# Shaping a minibinder against L-rhamnonate dehydratase

Our starting design is an 86-residue minibinder that lays its fourth strand alongside a strand of the target, L-rhamnonate dehydratase from Gammaproteobacteria.

Here is the target: MVMRGSVKNAAMVADMREKCGPDFWLMLDCWMSQDVNYATKLAHACAPFNLKWIEECLPPQQYEGYRELKRNAPAGMMVTSGEHHGTLQSFRTLAETGIDIMQPDVGWCGGLTTLVEIAALAKSRGQLVVPHGSSVYSHHAVIYFH

And here is the starting binder: HMTLEEKVKLVQDLFDKAKKSLGVEIPDIDIEKLLKAPGISEFTAKAENGSYIRMIFDKDTVIFTMTPSWMDPDNPGKLILIRPLN

The predicted pose of the binder on its target:
Amino acid sequence: MVMRGSVKNAAMVADMREKCGPDFWLMLDCWMSQDVNYATKLAHACAPFNLKWIEECLPPQQYEGYRELKRNAPAGMMVTSGEHHGTLQSFRTLAETGIDIMQPDVGWCGGLTTLVEIAALAKSRGQLVVPHGSSVYSHHAVIYFH
Amino acid sequence: HMTLEEKVKLVQDLFDKAKKSLGVEIPDIDIEKLLKAPGISEFTAKAENGSYIRMIFDKDTVIFTMTPSWMDPDNPGKLILIRPLN
């Protein structure tokens, strides 16, 4: 039952990889819609097609789910989240999960001062921060740093 | 580096393929006009059922978003494609 939706999503990724060729980066933005088992299976089903990251798969409070997803993610696939996290403490907890990219929204995370503190935290851990709220630039930033 | 004509062809081909993948009627767009626009340009082509293709152009990069990206309404999402065009 849970596997049918992830198979359909992986089939869409496969189809678009074939159609777009090898030179496009492909990413999935899941907008908090999944659980860790679904997201893990989806990530592995998409790995053969060079999916670069899987974004915001889980509700923001499911930190252990994010830790498990990152631990089990295919080699080279990034796990990202942060758009719906709203406090410095929530970003400390998110950083501890080990995900690759945190995506704070400046307006939601408590403003520029908090964003600077989140960036310092991520730097100390070797994580990337890509602010959300200028969504086109968020994805640009990852291409630049890859 | 790609010429304007090569960029138009690449983006037009992908737009046409994405329309087929979504299986819905989505209006055509003038890709050349979007690529010639200065700065960052953004365009969304929507079907009546709410499916859409969104394209964002920053001089040397195209970002191409398709939604819905799957047929399972319990797990909606977006497929995002990004490529430098330089």

Binder K78, I80 and I82 form backbone hydrogen bonds with target D29, M27 and W25. On one side of this pairing, binder L79 and L81 meet a nonpolar patch including target M12, M16 and F24, which the binder's first helix borders. On the other, binder I80 and I82 reach target H139.

Every structure and binding change we discuss is a computer prediction rather than an experimental observation. Each candidate adds mutations to the parent sequence, our best design so far, and is compared with it. Mutations are always in the binder.

## L14K + I82W

The predicted effect of L14K + I82W is that binding gets much weaker. Binder L14 originally touches target C20 and F24, while binder I82 fits against target M27, H139 and I143. Added charge or bulk might disrupt these fits, but the candidate cannot be placed reliably, so we cannot tell.

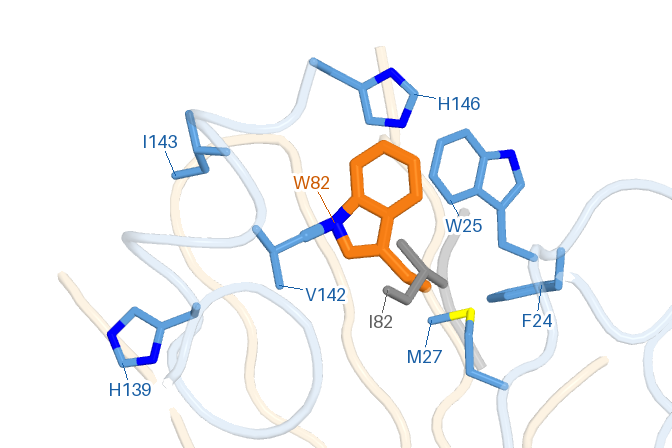
I82W is shown near target M27, H139 and I143, with the old side chain gray, the new one orange and target residues blue. In every panel, a dashed line is a polar contact in that particular model; the discussion ignores those that don't recur across predictions.

## P73E + G77V

We build P73E + G77V from the unchanged parent sequence, and it is predicted to be the stronger binder. Binder G77 only grazes target D29, whereas valine rests against target N9 and L28. Binder position 73 makes no lasting contact either way. Better loop packing is a plausible explanation, though the mutations arrive together. We carry both forward.

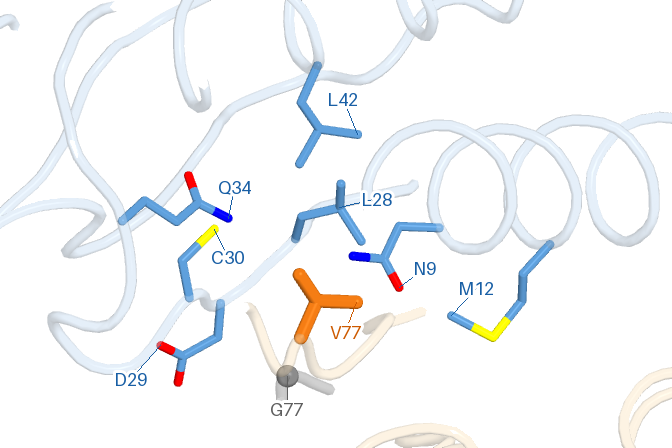
G77V is shown with target N9, L28 and D29.

## K17L + I80Y

In this model, K17L + I80Y appears to weaken binding. Leucine gains contact with target M16 but loses lysine's hydrogen bond to the backbone of target K19. Tyrosine keeps the strand pairing and hydrogen-bonds to target D29, but leaves target H139. Either loss could matter.

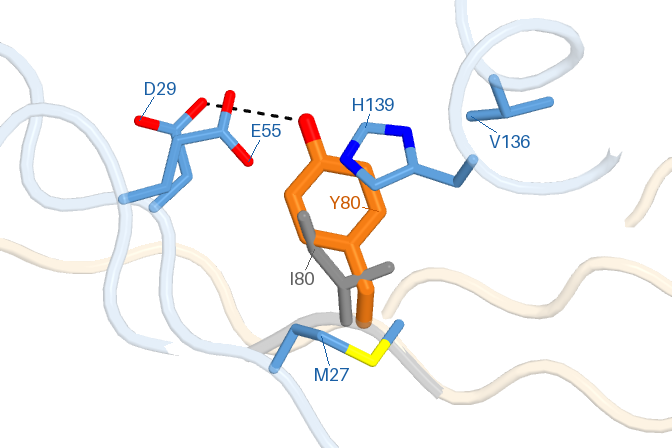
I80Y is shown with target M27, D29 and H139.

## T61N + L79Y

So here's the deal with T61N + L79Y: we expect it to bind worse. Asparagine trades threonine's hydrogen bond to target H140 for contact with target I143. Tyrosine hydrogen-bonds to target N9 but gives up leucine's contact with target M16. The new polar bond apparently cannot repay the losses.

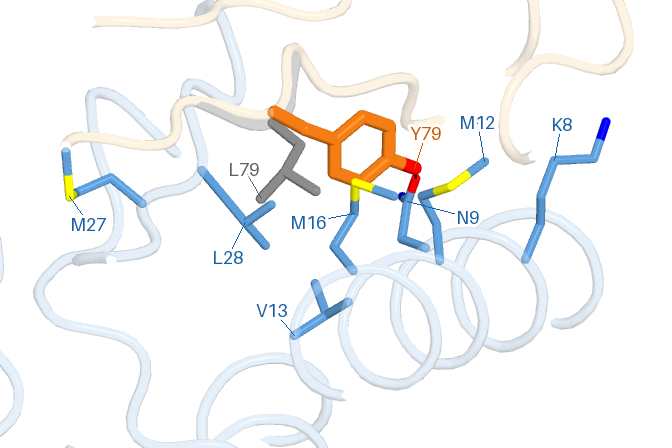
L79Y is shown among target N9, M12, V13 and M16.

## S21D + L81Y

Following S21D + L81Y, predicted binding is far worse than for the parent sequence. Binder S21 hydrogen-bonds to target D15; aspartate instead puts negative charge beside it, though it gains a salt bridge to target K19. Tyrosine keeps leucine's nonpolar neighbors, target M16, F24 and L26. Repulsion, an awkwardly placed hydroxyl or both could be responsible.

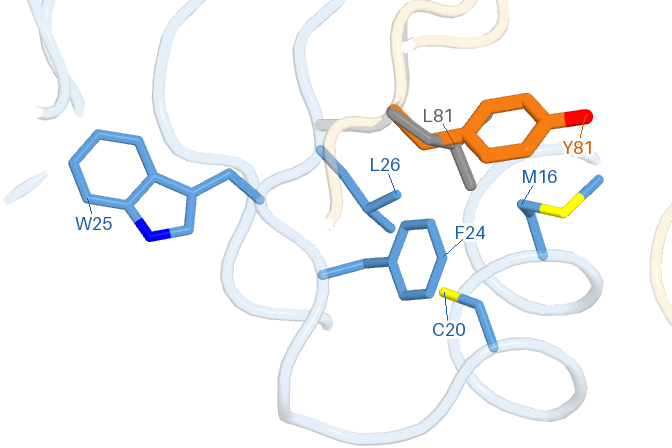
L81Y is shown with target M16, F24 and L26.

## L14V + I80E

The expected effect of L14V + I80E is that binding gets neither stronger nor weaker. Valine keeps target F24 and adds target C20. Glutamate preserves the strand pairing and replaces packing against target H139 with a hydrogen bond, perhaps offsetting repulsion from target D29 and E55. We keep the parent sequence.

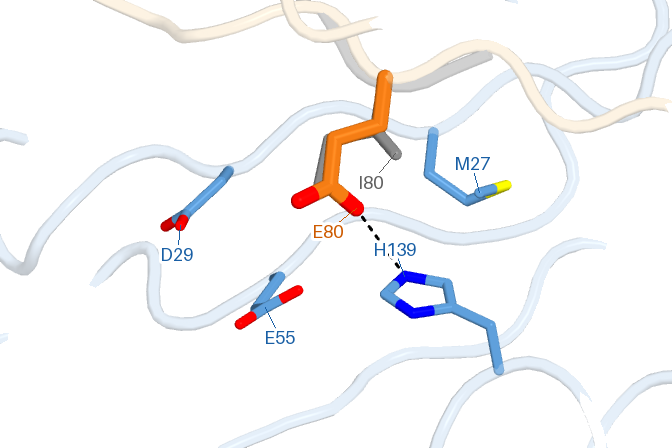
I80E is shown near target D29, E55 and H139.

## L22V + L79E

Built from that same parent sequence, L22V + L79E is computed to be a far weaker binder. Binder L22 only skims target M12, but binder L79 nestles among target M12, V13, M16 and L28. Burying a charge there is probably costly, although we have no trustworthy arrangement of this candidate to inspect.

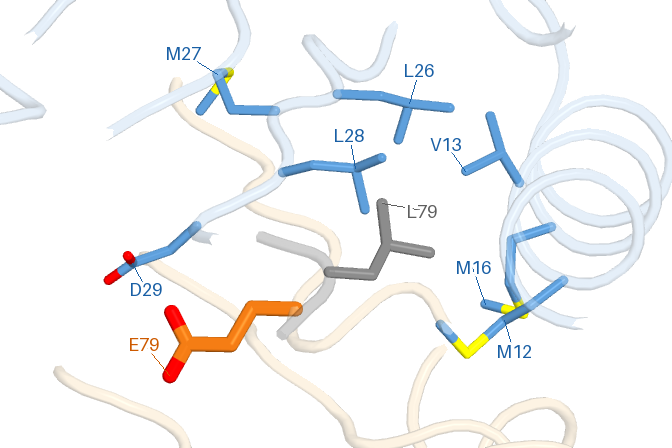
L79E, overlaid on the earlier design's pose, is shown among target M12, V13, M16 and L28.

## D58E + L81Y

In this model, D58E + L81Y appears to leave the binder much worse at binding. Glutamate reaches further than aspartate, hydrogen-bonding to the backbone of target V136 and Y137. Tyrosine adds target C20, while binder I80 loses target H139. Both candidates containing L81Y fare badly, which casts suspicion on tyrosine without isolating it.

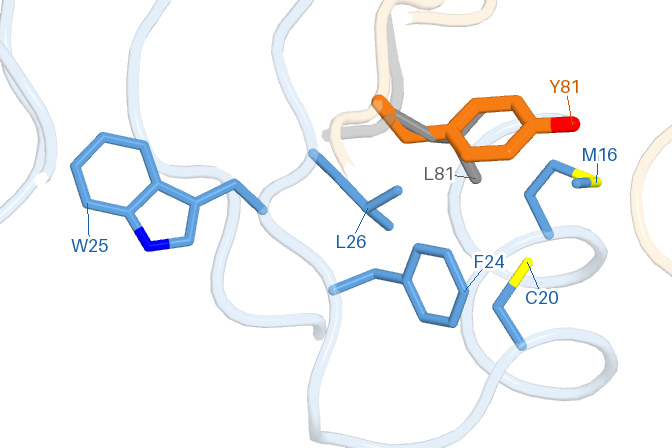
L81Y is shown beside target M16, C20, F24 and L26.

## S21R + L79D

Here's the deal with S21R + L79D: predicted binding is far worse. We remove the serine that bonds to target D15 and again put an acid in place of the well-buried binder L79. No reliable complex emerges, so the cost of burying charge remains an inference, and arginine may contribute.

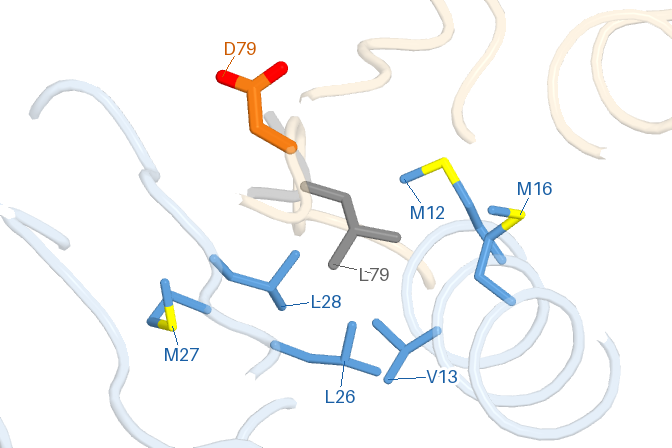
L79D, overlaid on the earlier design's pose, is shown with target M12, V13, M16 and L28.

## N75P + L81I

Following N75P + L81I, we expect the target to be bound better. Proline keeps asparagine's backbone hydrogen bond to target N9 and contact with target Y38, and adds target S33 and Q34. Isoleucine loses target M16 but holds target F24 and L26. Proline may steady the loop, and isoleucine generally suits strands, so either could help. This becomes our parent sequence.

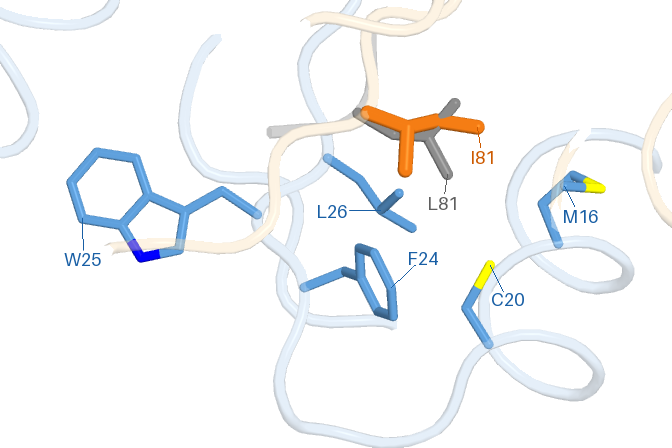
L81I is shown with target M16, F24 and L26.

## Y52L + I80F

The predicted effect of Y52L + I80F is that binding gets weaker. Binder position 52 loses only a glancing contact with target W31. Phenylalanine at binder position 80 exchanges target H139 for target D29, as tyrosine does. That repetition suggests aromatic rings fit poorly here.

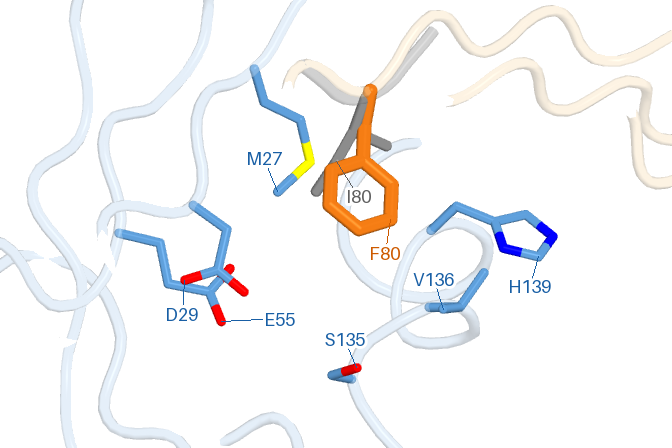
I80F is shown with target M27, D29 and H139.

## I63M + W70P

We build I63M + W70P from the parent sequence, and it is modelled as the weaker binder. Methionine keeps target V136 but loses target H139. Binder W70 lies against target K8 and M12 and hydrogen-bonds to target N9; proline maintains none of this. Both losses plausibly count.

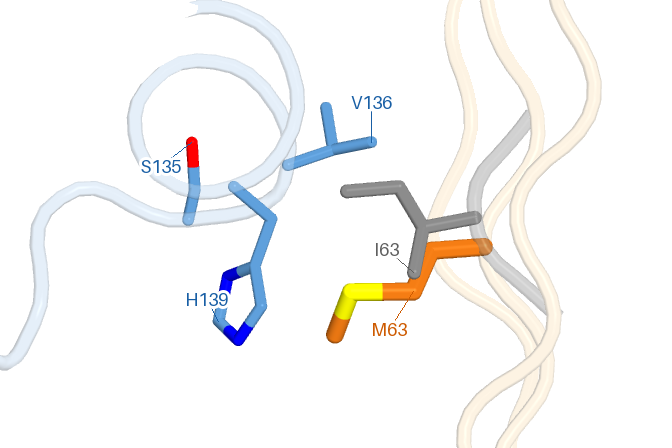
I63M is shown near target S135, V136 and H139.

## L14H + D58Y

In this model, L14H + D58Y appears to leave binding no better or worse. Histidine retains leucine's contact with target F24 and adds target C20, while binder position 58 shifts from target V136 to target H140. These look like even exchanges, and we adopt neither.

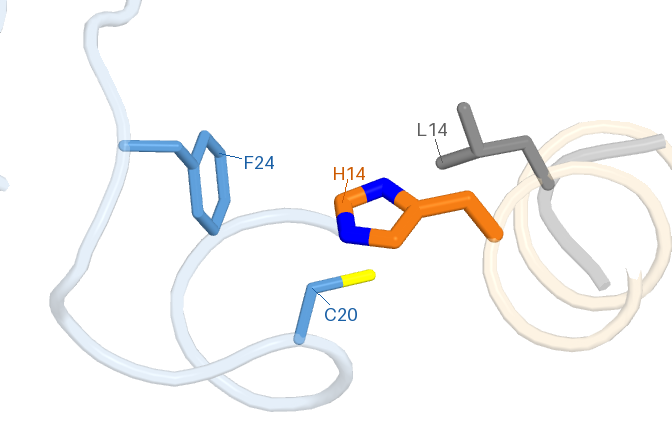
L14H is shown beside target C20 and F24.

## K20E + V77G

So here's the deal with K20E + V77G: it is predicted to bind worse. Glutamate makes fuller contact with target K19 than lysine does. Glycine forms a backbone hydrogen bond to target N9 but surrenders valine's packing against target N9, L28 and C30, probably leaving a gap.

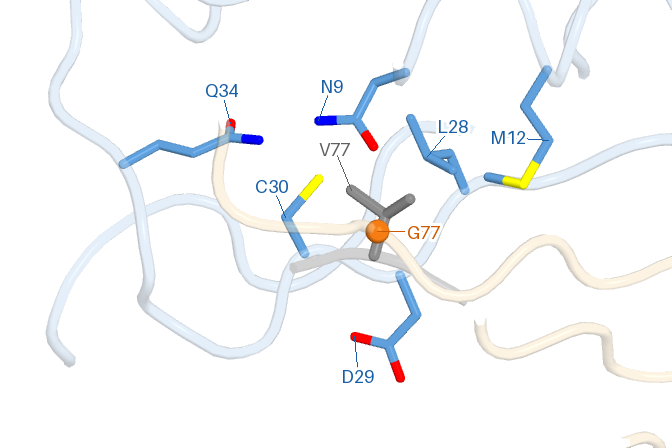
V77G is shown with target N9, L28 and C30.

## K20E + Y52E

Following K20E + Y52E, computed binding is about the same. Binder E20 again meets target K19, and binder E52 makes no persistent contact where tyrosine brushes target W31. Since K20E is tolerated here, V77G is the likelier cause of the previous decline. The parent sequence stays.

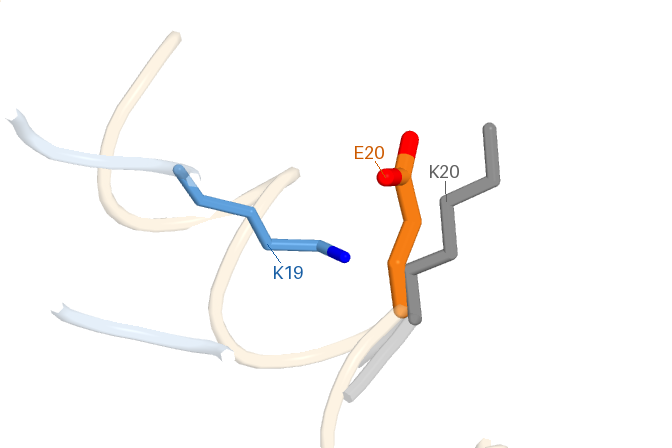
K20E is shown beside target K19.

## K17S + R54E

The expected effect of K17S + R54E is little change in binding. Serine touches target M16 and K19 but lacks lysine's hydrogen bond to the latter's backbone, suggesting that bond is dispensable. Binder position 54 has no stable contact before or after. We keep neither mutation.

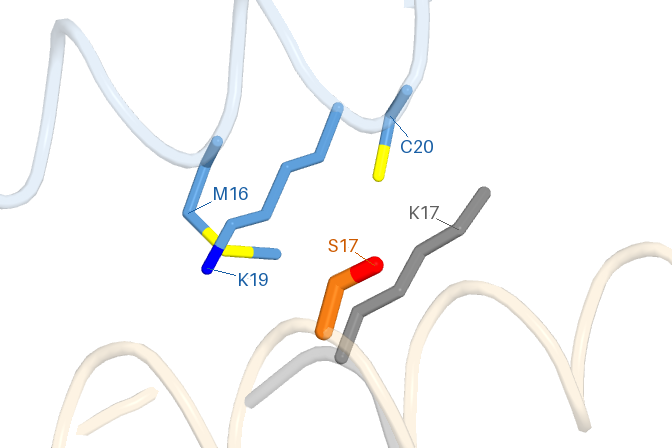
K17S is shown with target M16, K19 and C20.

## A18L + P84W

Built from the parent sequence, A18L + P84W is predicted to be the weaker binder. Leucine firms up alanine's faint contact with target M16, while binder S21 loses that neighbor. Tryptophan keeps target W25 and trades target F24 for target I143, which binder I82 no longer reaches. The larger side chains may simply displace useful contacts.

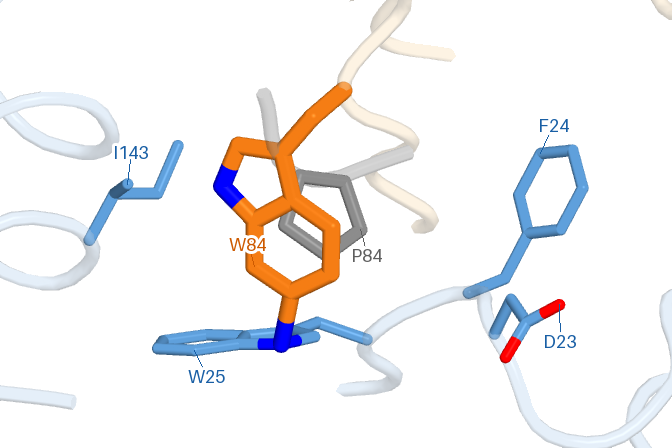
P84W is shown near target F24, W25 and I143.

## What this target wants

The best design carries P73E + G77V + N75P + L81I and is predicted to bind far better than the start, with a confidently modelled interface.

Here is its sequence: HMTLEEKVKLVQDLFDKAKKSLGVEIPDIDIEKLLKAPGISEFTAKAENGSYIRMIFDKDTVIFTMTPSWMDEDPPVKLIIIRPLN

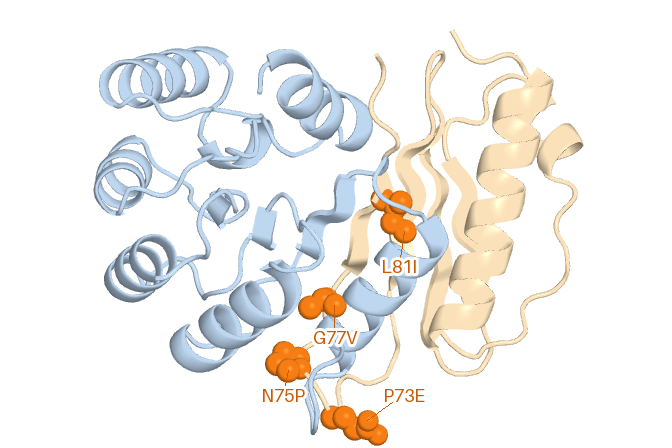
The final complex shows the target in pale blue and the binder in pale orange, with side chains that differ from the start as orange spheres.

The predictions favor a binder strand paired through positions 78, 80 and 82 with target D29, M27 and W25. They favor aliphatic side chains along it: leucine at 79 and isoleucine at 81 for the nonpolar patch, and isoleucines at 80 and 82 toward target H139. Glutamate at 80, which still reaches that histidine, appears tolerable.

They also favor a close-fitting binder loop, with tryptophan at 70, proline at 75 and valine at 77. In the final design, binder E73 also forms a salt bridge with target K8. Binder positions 14, 17, 20, 52, 54 and 58 accept some substitutions with little predicted change.

Because mutations come in pairs, individual blame is tentative. Still, the predictions argue against acids or tyrosine at binder position 79, aromatic rings at 80 and 81, tryptophan at 82 or 84, and proline at 70. They also caution against charge at binder position 21, where serine hydrogen-bonds to target D15.